# Nanobody design against fungal cofilin

## How the starting design sat

The target was cofilin, a small actin-binding protein, here from a fungus. The binder was a nanobody, and residues in both chains are numbered sequentially along the sequences below.

Target sequence: MKTIVVEKSGSEADYSVFEQLLPEQEPRYAVYDFEYDSGEGKRKKICFYSWSPDDAPTRAKMVYASSKSDFRNSLGGSIHAEIQGTDRAEIDYDTVLAKVSKGTAGR

Starting nanobody: QVQLVESGGGLVQPGGSLRLSCAASGSSIRNKPMGWYRQAPGKQRELVAHIFGNDLTNYADSVKGRFTISRDNAKNTVYLQMNSLKPEDTAVYYCNEAKAYIFDGPRPVGALPGSWGQGTQVTVSS

Structure prediction before any mutation:
Amino acid sequence: MKTIVVEKSGSEADYSVFEQLLPEQEPRYAVYDFEYDSGEGKRKKICFYSWSPDDAPTRAKMVYASSKSDFRNSLGGSIHAEIQGTDRAEIDYDTVLAKVSKGTAGR
Amino acid sequence: QVQLVESGGGLVQPGGSLRLSCAASGSSIRNKPMGWYRQAPGKQRELVAHIFGNDLTNYADSVKGRFTISRDNAKNTVYLQMNSLKPEDTAVYYCNEAKAYIFDGPRPVGALPGSWGQGTQVTVSS
């Protein structure tokens, strides 16, 4: 127990709070200001999430899919990355970290 | 690492107006999600308004139509124009760079605040 608590970083713990706000049976859009280490210092990228969990009602998921582009565009040019999630694995910290860090060419 | 400094608070009569400023330093707030919160004595801090990018704004029901959030990226500053002030608007007002927002369709239903400034007191009384 003790070792597991020490191994979580502040950034990963903060991200876990965000993940818990996404419901298991309802779609959501979300924005998260994701912090990561690029190897040349800390970087922040604003990530847009389209959360469409498998257990959500089909009609709700269809409405979210058809509305996504318009809503994302209404957020303007602040979005640096887009994350599509249908289960927790697709939005977990390590998965999003890999996507964000690869898309920046190490910057 | 952003440092936020709120100003523009003061004492005003009911029906009056104030403009709050949130000057940021140490980092750019360009296109970052920013918000104003307030905390009345004995109450929890609550979201008042937020601005995402340059155009997407949202307001608490209690202030909608009376308050306007805006930003000036050249000055690295966020504003809250407060009109038609009421005694129930009395609170310390805080600026915040948000960590996350969650939306049900286009409507924000959750937010995770980030770093806080020191706040500026607004008092509305006769």

Every structure and every outcome described here came from computer prediction; nothing was measured at the bench.

In the starting model, CDR3 did most of the work. It ran beside the target strand from Arg28 to Asp33, with backbone hydrogen bonds from binder Lys99, Tyr101 and Phe103 to target Asp33, Val31 and Tyr29. On one side, binder Ala100, Ile102 and Leu112 met the target helix that carries Val17, Phe18 and Leu21. On the other, binder Phe103 and Pro106 met Phe71 on a second helix, while Asp104 and Gly105 hydrogen-bonded to Tyr64. CDR2 added Phe52, against Val31, Leu75 and Ile79, and Leu56, against Leu75. CDR1 contributed Asn31, next to Ser78, and Lys32, in a salt bridge with Asp33. Binder Glu97 sat close to target Asp33, two negative charges side by side.

## CDR3 tip and CDR2 face

The first candidate carried three mutations: tyrosine in place of Asn31, leucine in place of Ile102 and isoleucine in place of Phe103. Asn31 had touched Ser78; Ile102 had touched Phe18, Leu21, Leu22 and Arg28; Phe103 had touched Tyr29 and Phe71. The candidate underperformed the starting design in silico, so the start remained the incumbent. Tyr31 still met Ser78, but Leu102 kept only Leu21 and Leu22, and Ile103 lost its side-chain contact with Tyr29. The smaller hydrophobic contact area in CDR3 may have contributed.

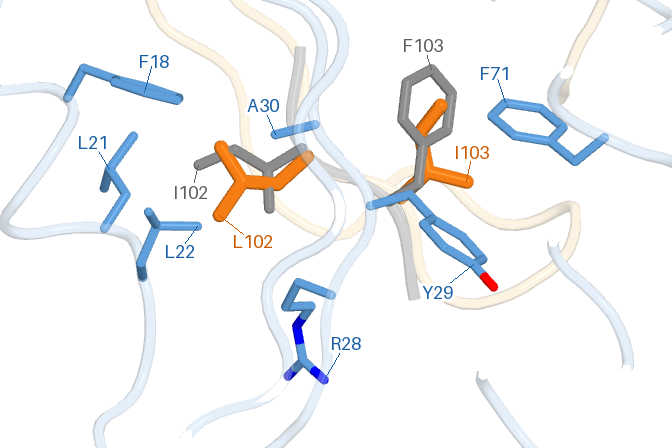
Leucine in place of Ile102 and isoleucine in place of Phe103 (old side chains gray, new ones orange), near target Phe18, Leu22, Arg28, Tyr29 and Phe71 (blue). Throughout, dashed lines are the polar contacts of just the one model drawn; some don't hold up in repeat predictions, and the text doesn't count them.

The next candidate changed CDR2, with tryptophan in place of Phe52 and glutamate in place of Leu56. Phe52 had rested on Val31, Leu75 and Ile79, and Leu56 on Leu75. The pair was predicted to be deleterious, and the incumbent stood. The pose moved; Trp52 kept Val31 and Leu75, while Glu56 only grazed Ser74. A charged side chain probably suited the greasy surroundings of Leu75 poorly, though the two mutations were not separated.

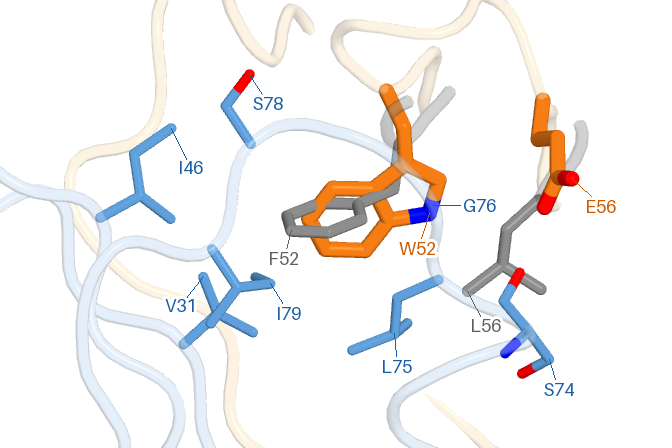
Tryptophan in place of Phe52 and glutamate in place of Leu56, with target Val31, Ser74, Leu75 and Ile79.

Another candidate put proline in place of both Phe52 and Gly53, and lysine in place of Leu112. Gly53 had made only marginal contact with Leu75 and Ser78; Leu112 had covered Val17 and Phe18. This candidate also underperformed the incumbent, which was retained. Lys112 formed a salt bridge with target Asp14 and still touched Val17, but Pro52 lost its target contacts, and Pro53 reached only Leu75. The new salt bridge apparently did not make up for the lost hydrophobic contact.

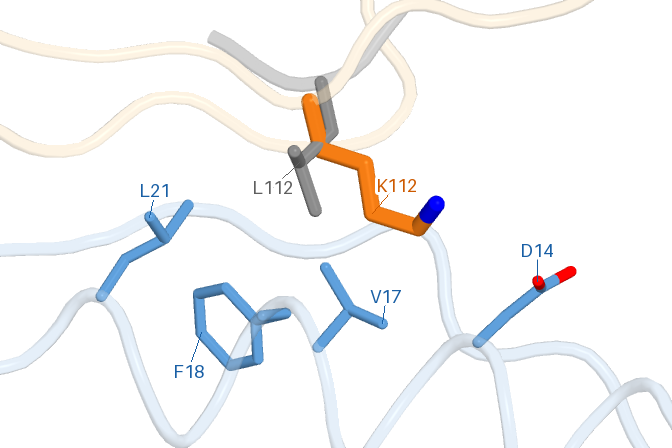
Lysine in place of Leu112, with target Asp14, Val17, Phe18 and Leu21.

Leucine in place of Phe103 was then combined with valine in place of Pro106. Both original residues touched Phe71, and Phe103 also touched Tyr29. The result was predicted to be neutral, and the incumbent was kept. Leu103 retained both neighbours and gained a backbone hydrogen bond to Tyr64, and Val106 stayed on Phe71. The largely preserved contacts fit the lack of change.

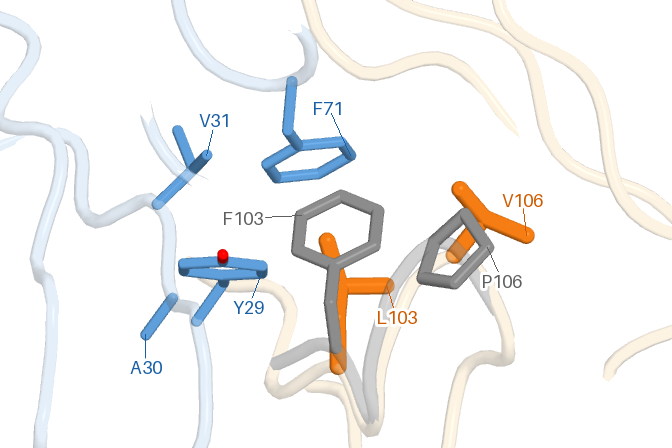
Leucine in place of Phe103 and valine in place of Pro106, with target Tyr29, Ala30, Val31 and Phe71.

## CDR2 position 56 and the Tyr64 side

The following candidate had phenylalanine in place of Leu56, which had touched Leu75, and alanine in place of Gly110, which had no steady contact. It outperformed the starting design in silico and became the incumbent. Phe56 reached Phe71, Ser74 and Leu75, Ala110 came near Leu21, and Glu97 gained a salt bridge with target Lys44. A larger aromatic surface over the second helix is a plausible reason, but the share due to Ala110 is unknown.

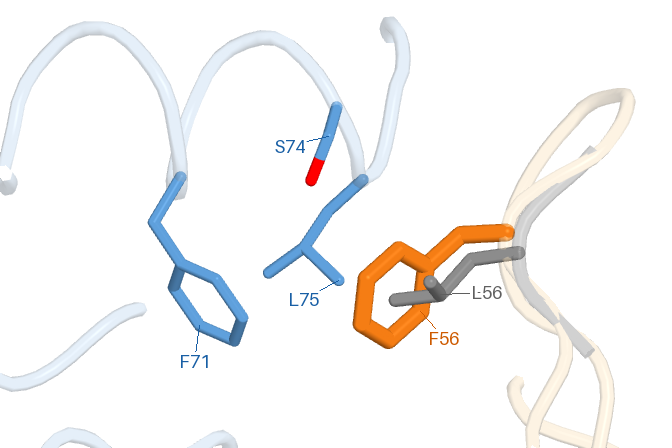
Phenylalanine in place of Leu56, with target Phe71, Ser74 and Leu75.

On this new incumbent, one candidate combined glycine in place of Phe52, proline in place of Asp104 and leucine in place of Gly105. Phe52 had touched Val31 and Leu75, Asp104 had touched Arg28 and hydrogen-bonded to Tyr64, and Gly105 had hydrogen-bonded to Tyr64 through its backbone. The candidate was predicted to be strongly deleterious and was dropped. The pose shifted: Gly52 touched nothing steadily, Pro104 kept only Arg28, and the salt bridge from Lys32 to Asp33 disappeared. Leu105 kept its backbone bond and added Phe71. Losing the side chain at 52 may have hurt, but three mutations came together.

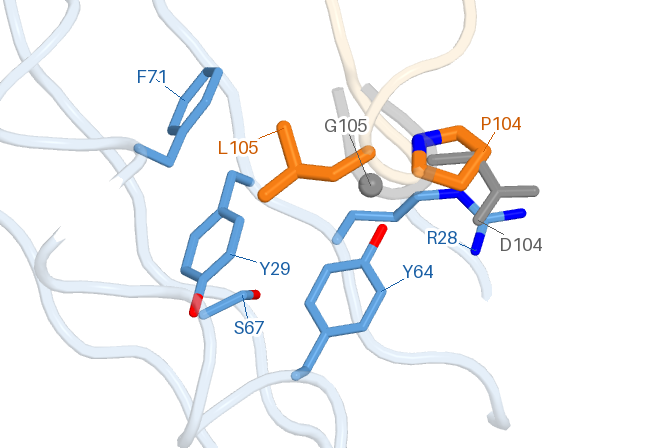
Leucine in place of Gly105 and proline in place of Asp104, with target Arg28, Tyr29, Tyr64, Ser67 and Phe71.

Histidine in place of Val109 and serine in place of Ala110 came next. The old residues lay at the margin, near Arg28 and Leu21 respectively. The pair was predicted to be neutral, leaving the incumbent in place. His109 hydrogen-bonded to Arg28, while Ser110 lost touch with the target and Asp104 lost its contact with Arg28. Gains and losses may simply have balanced.

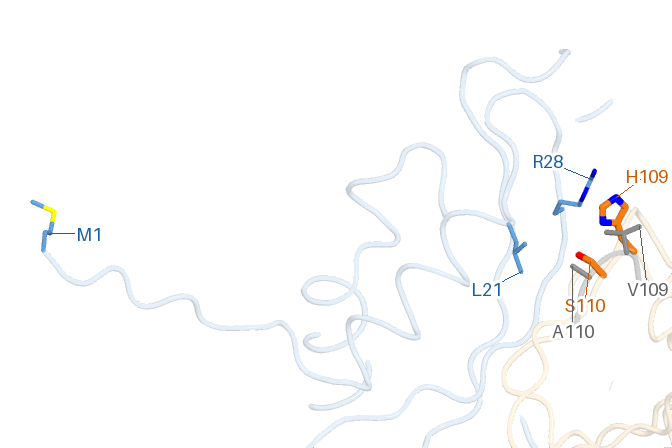
Histidine in place of Val109 and serine in place of Ala110, with target Met1, Leu21 and Arg28.

## The strand-facing stretch of CDR3

The next candidate placed valine at Phe56, arginine at Tyr101 and valine at Ile102. Phe56 had covered Phe71, Ser74 and Leu75; Tyr101 had bonded to Val31 through its backbone and also touched it with its side chain; Ile102 had touched Phe18, Leu21, Leu22 and Arg28. The trio underperformed in silico, and the incumbent held. Val56 lost the target, Arg101 kept only the backbone bond, and Val102 retained all four neighbours. Lys32 and Phe52 also lost contacts. Valine was probably too small to fill the role of Phe56.

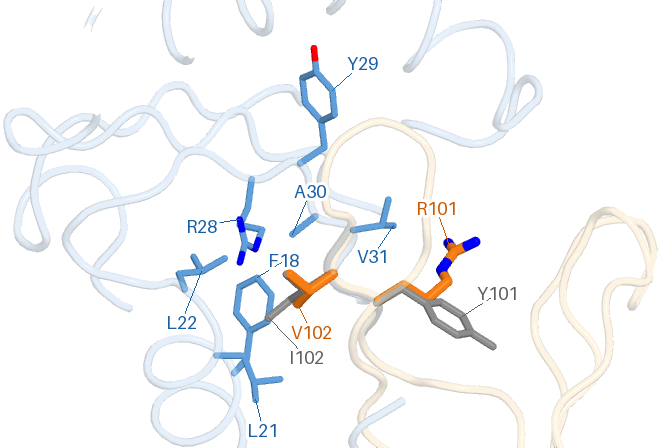
Valine in place of Ile102 and arginine in place of Tyr101, with target Phe18, Leu21, Leu22, Arg28 and Val31.

Alanine in place of Glu97 was tried with leucine in place of Phe103. Glu97 sat near Asp33 but formed a salt bridge with Lys44; Phe103 held Tyr29 and Phe71. The candidate was predicted to be deleterious, and nothing was carried forward. Leu103 kept its contacts, whereas Ala97 had none. Loss of the charge pairing with Lys44 is the likelier explanation, though not an isolated one.

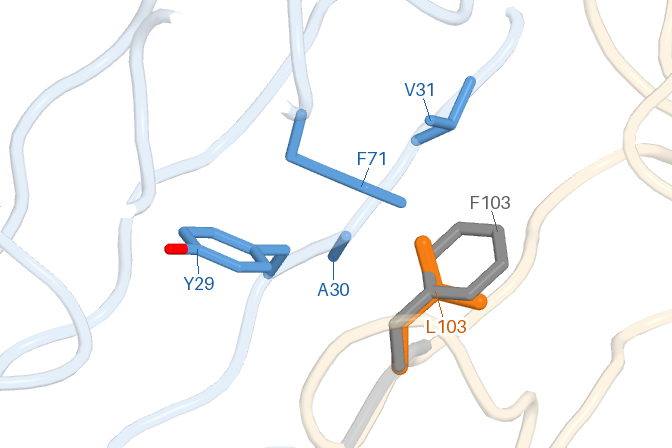
Leucine in place of Phe103, with target Tyr29, Ala30, Val31 and Phe71.

A further candidate had tyrosine in place of Glu97, again removing the partner of Lys44, and leucine in place of Ala100, which had touched Phe18 and Tyr32. It too underperformed the incumbent. Tyr97 made only slight contact with Lys44, and Leu100 touched the same two residues as before; Leu112 lost Phe18. As with alanine, the missing negative charge at 97 may have mattered, but the bulkier residue at 100 could also have contributed.

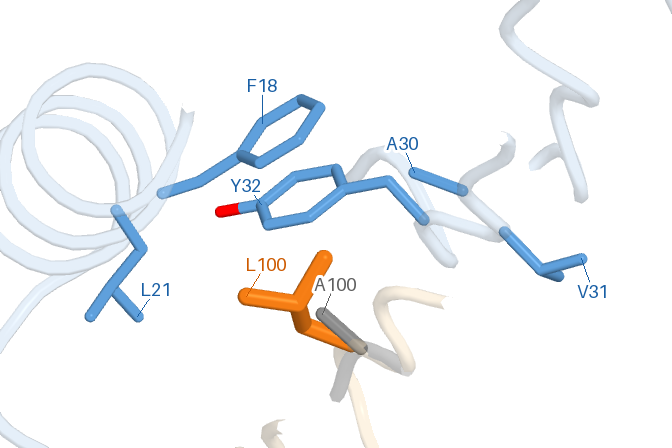
Leucine in place of Ala100, with target Phe18, Leu21, Val31 and Tyr32.

Methionine in place of Phe103 and tyrosine in place of Asp104 followed. Phe103 had its usual contacts with Tyr29 and Phe71, and Asp104 touched Arg28 and hydrogen-bonded to Tyr64. The pair was predicted to be deleterious, so the incumbent stayed. Met103 kept its contacts and Tyr104 kept Arg28, but the hydrogen bonds from 104 and 105 to Tyr64 were gone. That loss of polar contact is a possible cause.

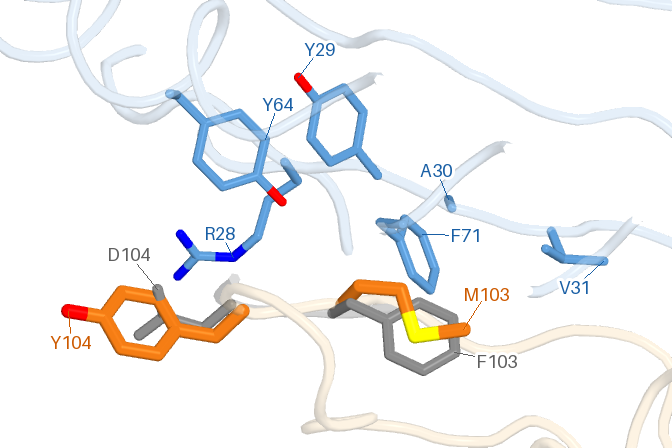
Methionine in place of Phe103 and tyrosine in place of Asp104, with target Arg28, Tyr29, Tyr64 and Phe71.

Another candidate combined tyrosine in place of Phe56, proline in place of Tyr101 and tyrosine in place of Ser115. Phe56 covered Phe71, Ser74 and Leu75, Tyr101 met Val31, and Ser115 had no steady contact. The drop was large in silico, and the incumbent survived. Pro101 kept its contacts with Val31 and Tyr115 hydrogen-bonded to Lys44, yet Tyr56 lost all its neighbours and Lys32 lost its salt bridge. The added hydroxyl at 56 may have fitted poorly beside hydrophobic residues; the proline's effect cannot be separated.

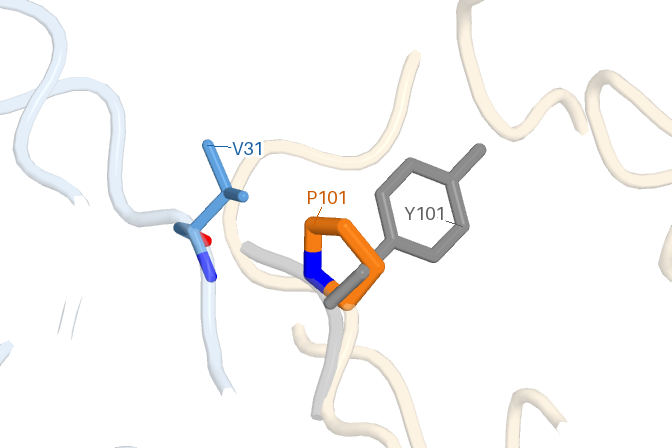
Proline in place of Tyr101, with target Val31.

## The helix from Asp14 to Leu21

Valine in place of Ile102 was then paired with phenylalanine in place of Leu112. Ile102 touched Phe18, Leu21, Leu22 and Arg28; Leu112 touched Val6, Val17, Phe18 and Leu21. The pair outperformed the incumbent in silico and replaced it. Val102 gave up only Phe18, while Phe112 met Asp14, Val17, Phe18 and Tyr32. An aromatic ring among these residues probably helped, though the two mutations were never tested apart.

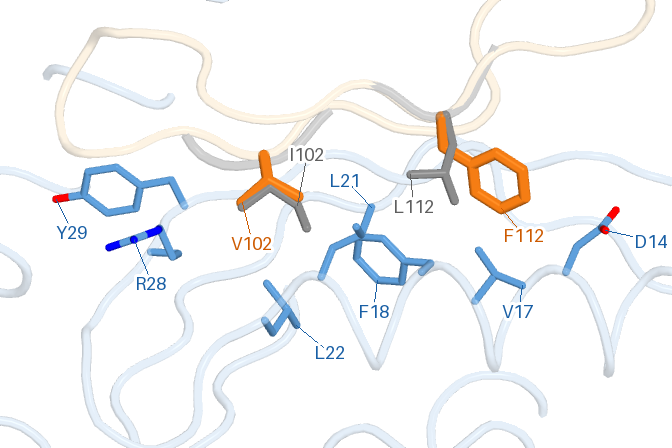
Valine in place of Ile102 and phenylalanine in place of Leu112, with target Asp14, Val17, Phe18, Leu22 and Arg28.

From there, glycine in place of Ala98, which had no steady contact, was joined with aspartate in place of Phe112, which held Asp14, Val17, Phe18 and Tyr32. This was predicted to be deleterious, and the new incumbent stood. Asp112 lost all of those contacts, and Gly98 gained none. A negative charge near target Asp14 was probably unfavorable, as was the loss of the ring.

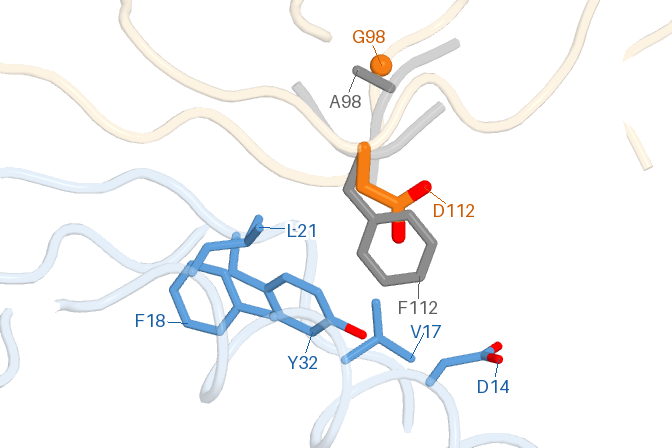
Aspartate in place of Phe112 and glycine in place of Ala98, with target Asp14, Val17, Phe18 and Tyr32.

Arginine in place of Gly53, a residue at the edge of Leu75, was tested with tyrosine in place of Phe112. The candidate fell far below the incumbent in silico and was discarded. Arg53 hydrogen-bonded to the backbone of Ser74, and Tyr112 hydrogen-bonded to Asp14 while keeping Val17 and Phe18. Elsewhere, Glu97 lost its salt bridge with Lys44, which may be part of the reason; the new contacts themselves do not explain so large a fall.

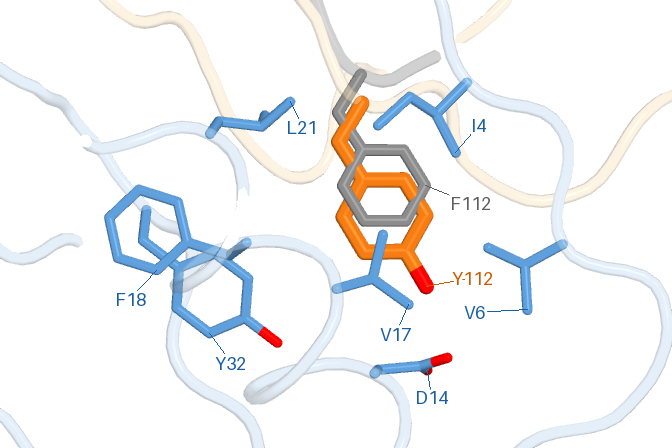
Tyrosine in place of Phe112, with target Val6, Asp14, Val17, Phe18 and Tyr32.

The next candidate used tryptophan in place of Phe56, isoleucine in place of Phe103 and glycine in place of Ala110. The first two originals covered Phe71, with Phe56 also on Ser74 and Leu75 and Phe103 on Tyr29; Ala110 touched Leu21. It was predicted to be strongly deleterious, and the incumbent remained. The model gave no dependable placement for the binder, so no new contacts can be read and the cause stays open.

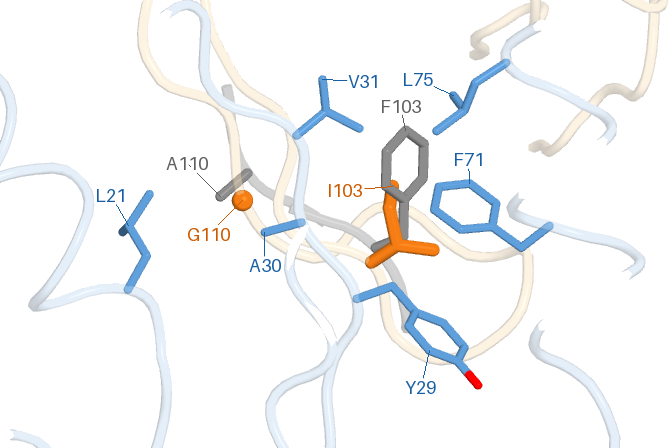
Isoleucine in place of Phe103 and glycine in place of Ala110, with target Leu21, Tyr29, Phe71 and Leu75.

## CDR2 position 52 and the middle of CDR3

Tryptophan in place of Phe52 returned, this time with isoleucine in place of Gly53. Phe52 now touched Val31, Ile46 and Leu75, with Gly53 at the edge of Leu75. The candidate was far worse than the incumbent in silico and went no further. Trp52 lost its target contacts, Ile53 stayed marginal, and Asn31 and Lys32 lost theirs. The extra bulk at these neighbouring positions was probably hard to accommodate.

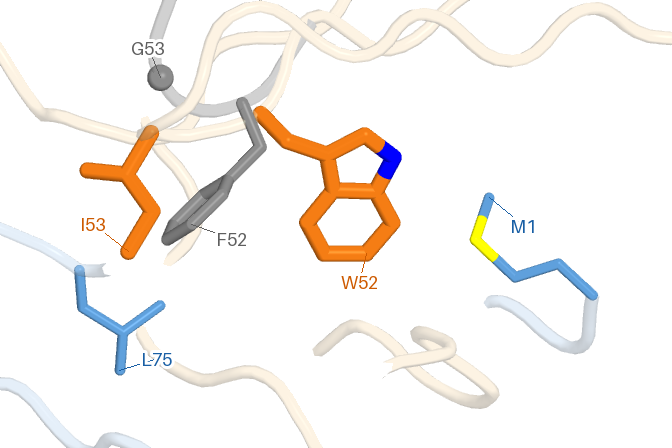
Tryptophan in place of Phe52 and isoleucine in place of Gly53, with the old binder laid onto the new pose and target Met1 and Leu75 drawn.

Isoleucine in place of Phe52 was next combined with phenylalanine in place of Tyr101 and arginine in place of Asp104. Phe52 touched Val31, Ile46 and Leu75; Tyr101 met Val31; Asp104 touched Arg28 and hydrogen-bonded to Tyr64. The trio was predicted to be beneficial and became the incumbent. Ile52 kept Val31 and Leu75, Phe101 kept its backbone bond, and Arg104 stayed against Arg28 despite their matching positive charges. The listed contacts do not explain the gain, and no single mutation can be credited.

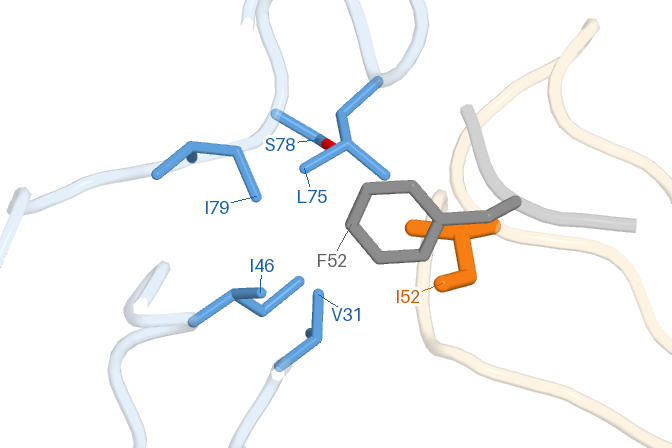
Isoleucine in place of Phe52, with target Val31, Ile46, Leu75, Ser78 and Ile79.

The last candidate restored tyrosine in place of Phe101, which held Val31 through its backbone, and put tryptophan in place of Phe112, which touched Asp14, Val17, Phe18 and Tyr32. It underperformed the incumbent in silico. Both new residues kept those contacts, but Lys99 lost its contact with Asp14. Trp112 may have been slightly too bulky, though the contacts do not settle the matter.

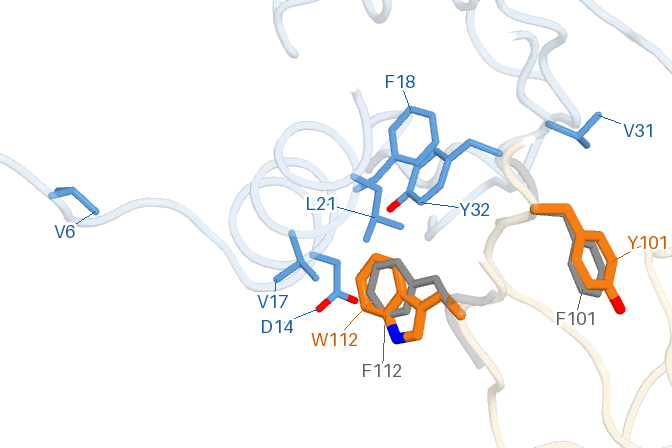
Tryptophan in place of Phe112 and tyrosine in place of Phe101, with target Asp14, Val17, Phe18, Val31 and Tyr32.

## The final design

The best design overall was therefore the one with Ile52, Phe101 and Arg104, built on the earlier Phe56, Ala110, Val102 and Phe112. It was predicted to be far better than the start, with a confidently modelled interface. Lys99 also formed a salt bridge with target Asp14.

Final nanobody: QVQLVESGGGLVQPGGSLRLSCAASGSSIRNKPMGWYRQAPGKQRELVAHIIGNDFTNYADSVKGRFTISRDNAKNTVYLQMNSLKPEDTAVYYCNEAKAFVFRGPRPVAAFPGSWGQGTQVTVSS

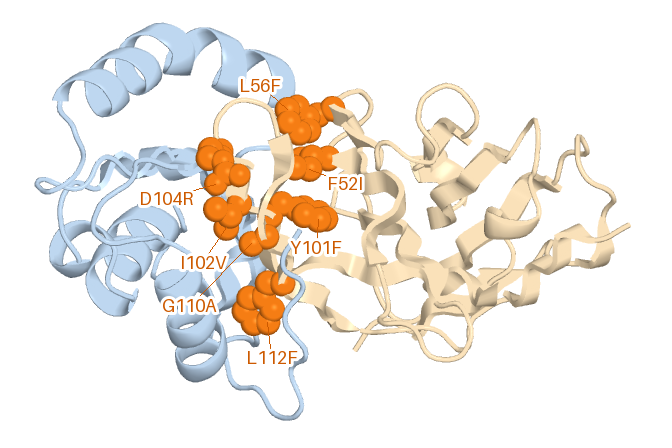
The whole final complex, with the target in pale blue, the binder in pale orange and the side chains that differ from the start as orange spheres.

## What this target wants from a binder

The predictions favored a CDR3 that ran along the strand from Arg28 to Asp33, held by backbone hydrogen bonds from positions 99, 101 and 103. Those bonds often survived in losing candidates, so they were not sufficient alone.

Position 112, facing Asp14, Val17, Phe18 and Tyr32, favored phenylalanine. Lysine, aspartate, tyrosine and tryptophan all appeared in losing candidates, so neither a charge nor an aromatic ring guaranteed success. Position 56, beside Phe71 and Leu75, also favored phenylalanine; glutamate, valine, tyrosine and tryptophan did not succeed there, always alongside other mutations.

At position 52, against Val31 and Leu75, a medium-sized hydrophobic side chain looked best. Isoleucine was in the final design, while glycine, proline and tryptophan fared badly. At 102, valine was carried forward in one pairing after losing in another, so its own value is uncertain. Phenylalanine was never improved upon at 103, though leucine was once neutral.

Glutamate at 97 seemed worth keeping for its pairing with Lys44, since both replacements lost. Arginine at 104 and phenylalanine at 101 arrived together with Ile52, so their separate effects are unknown. The predictions gave reason to avoid charged residues at 56, substitutions at Gly53, and trading hydrophobic cover at 112 for a salt bridge or hydrogen bond to Asp14.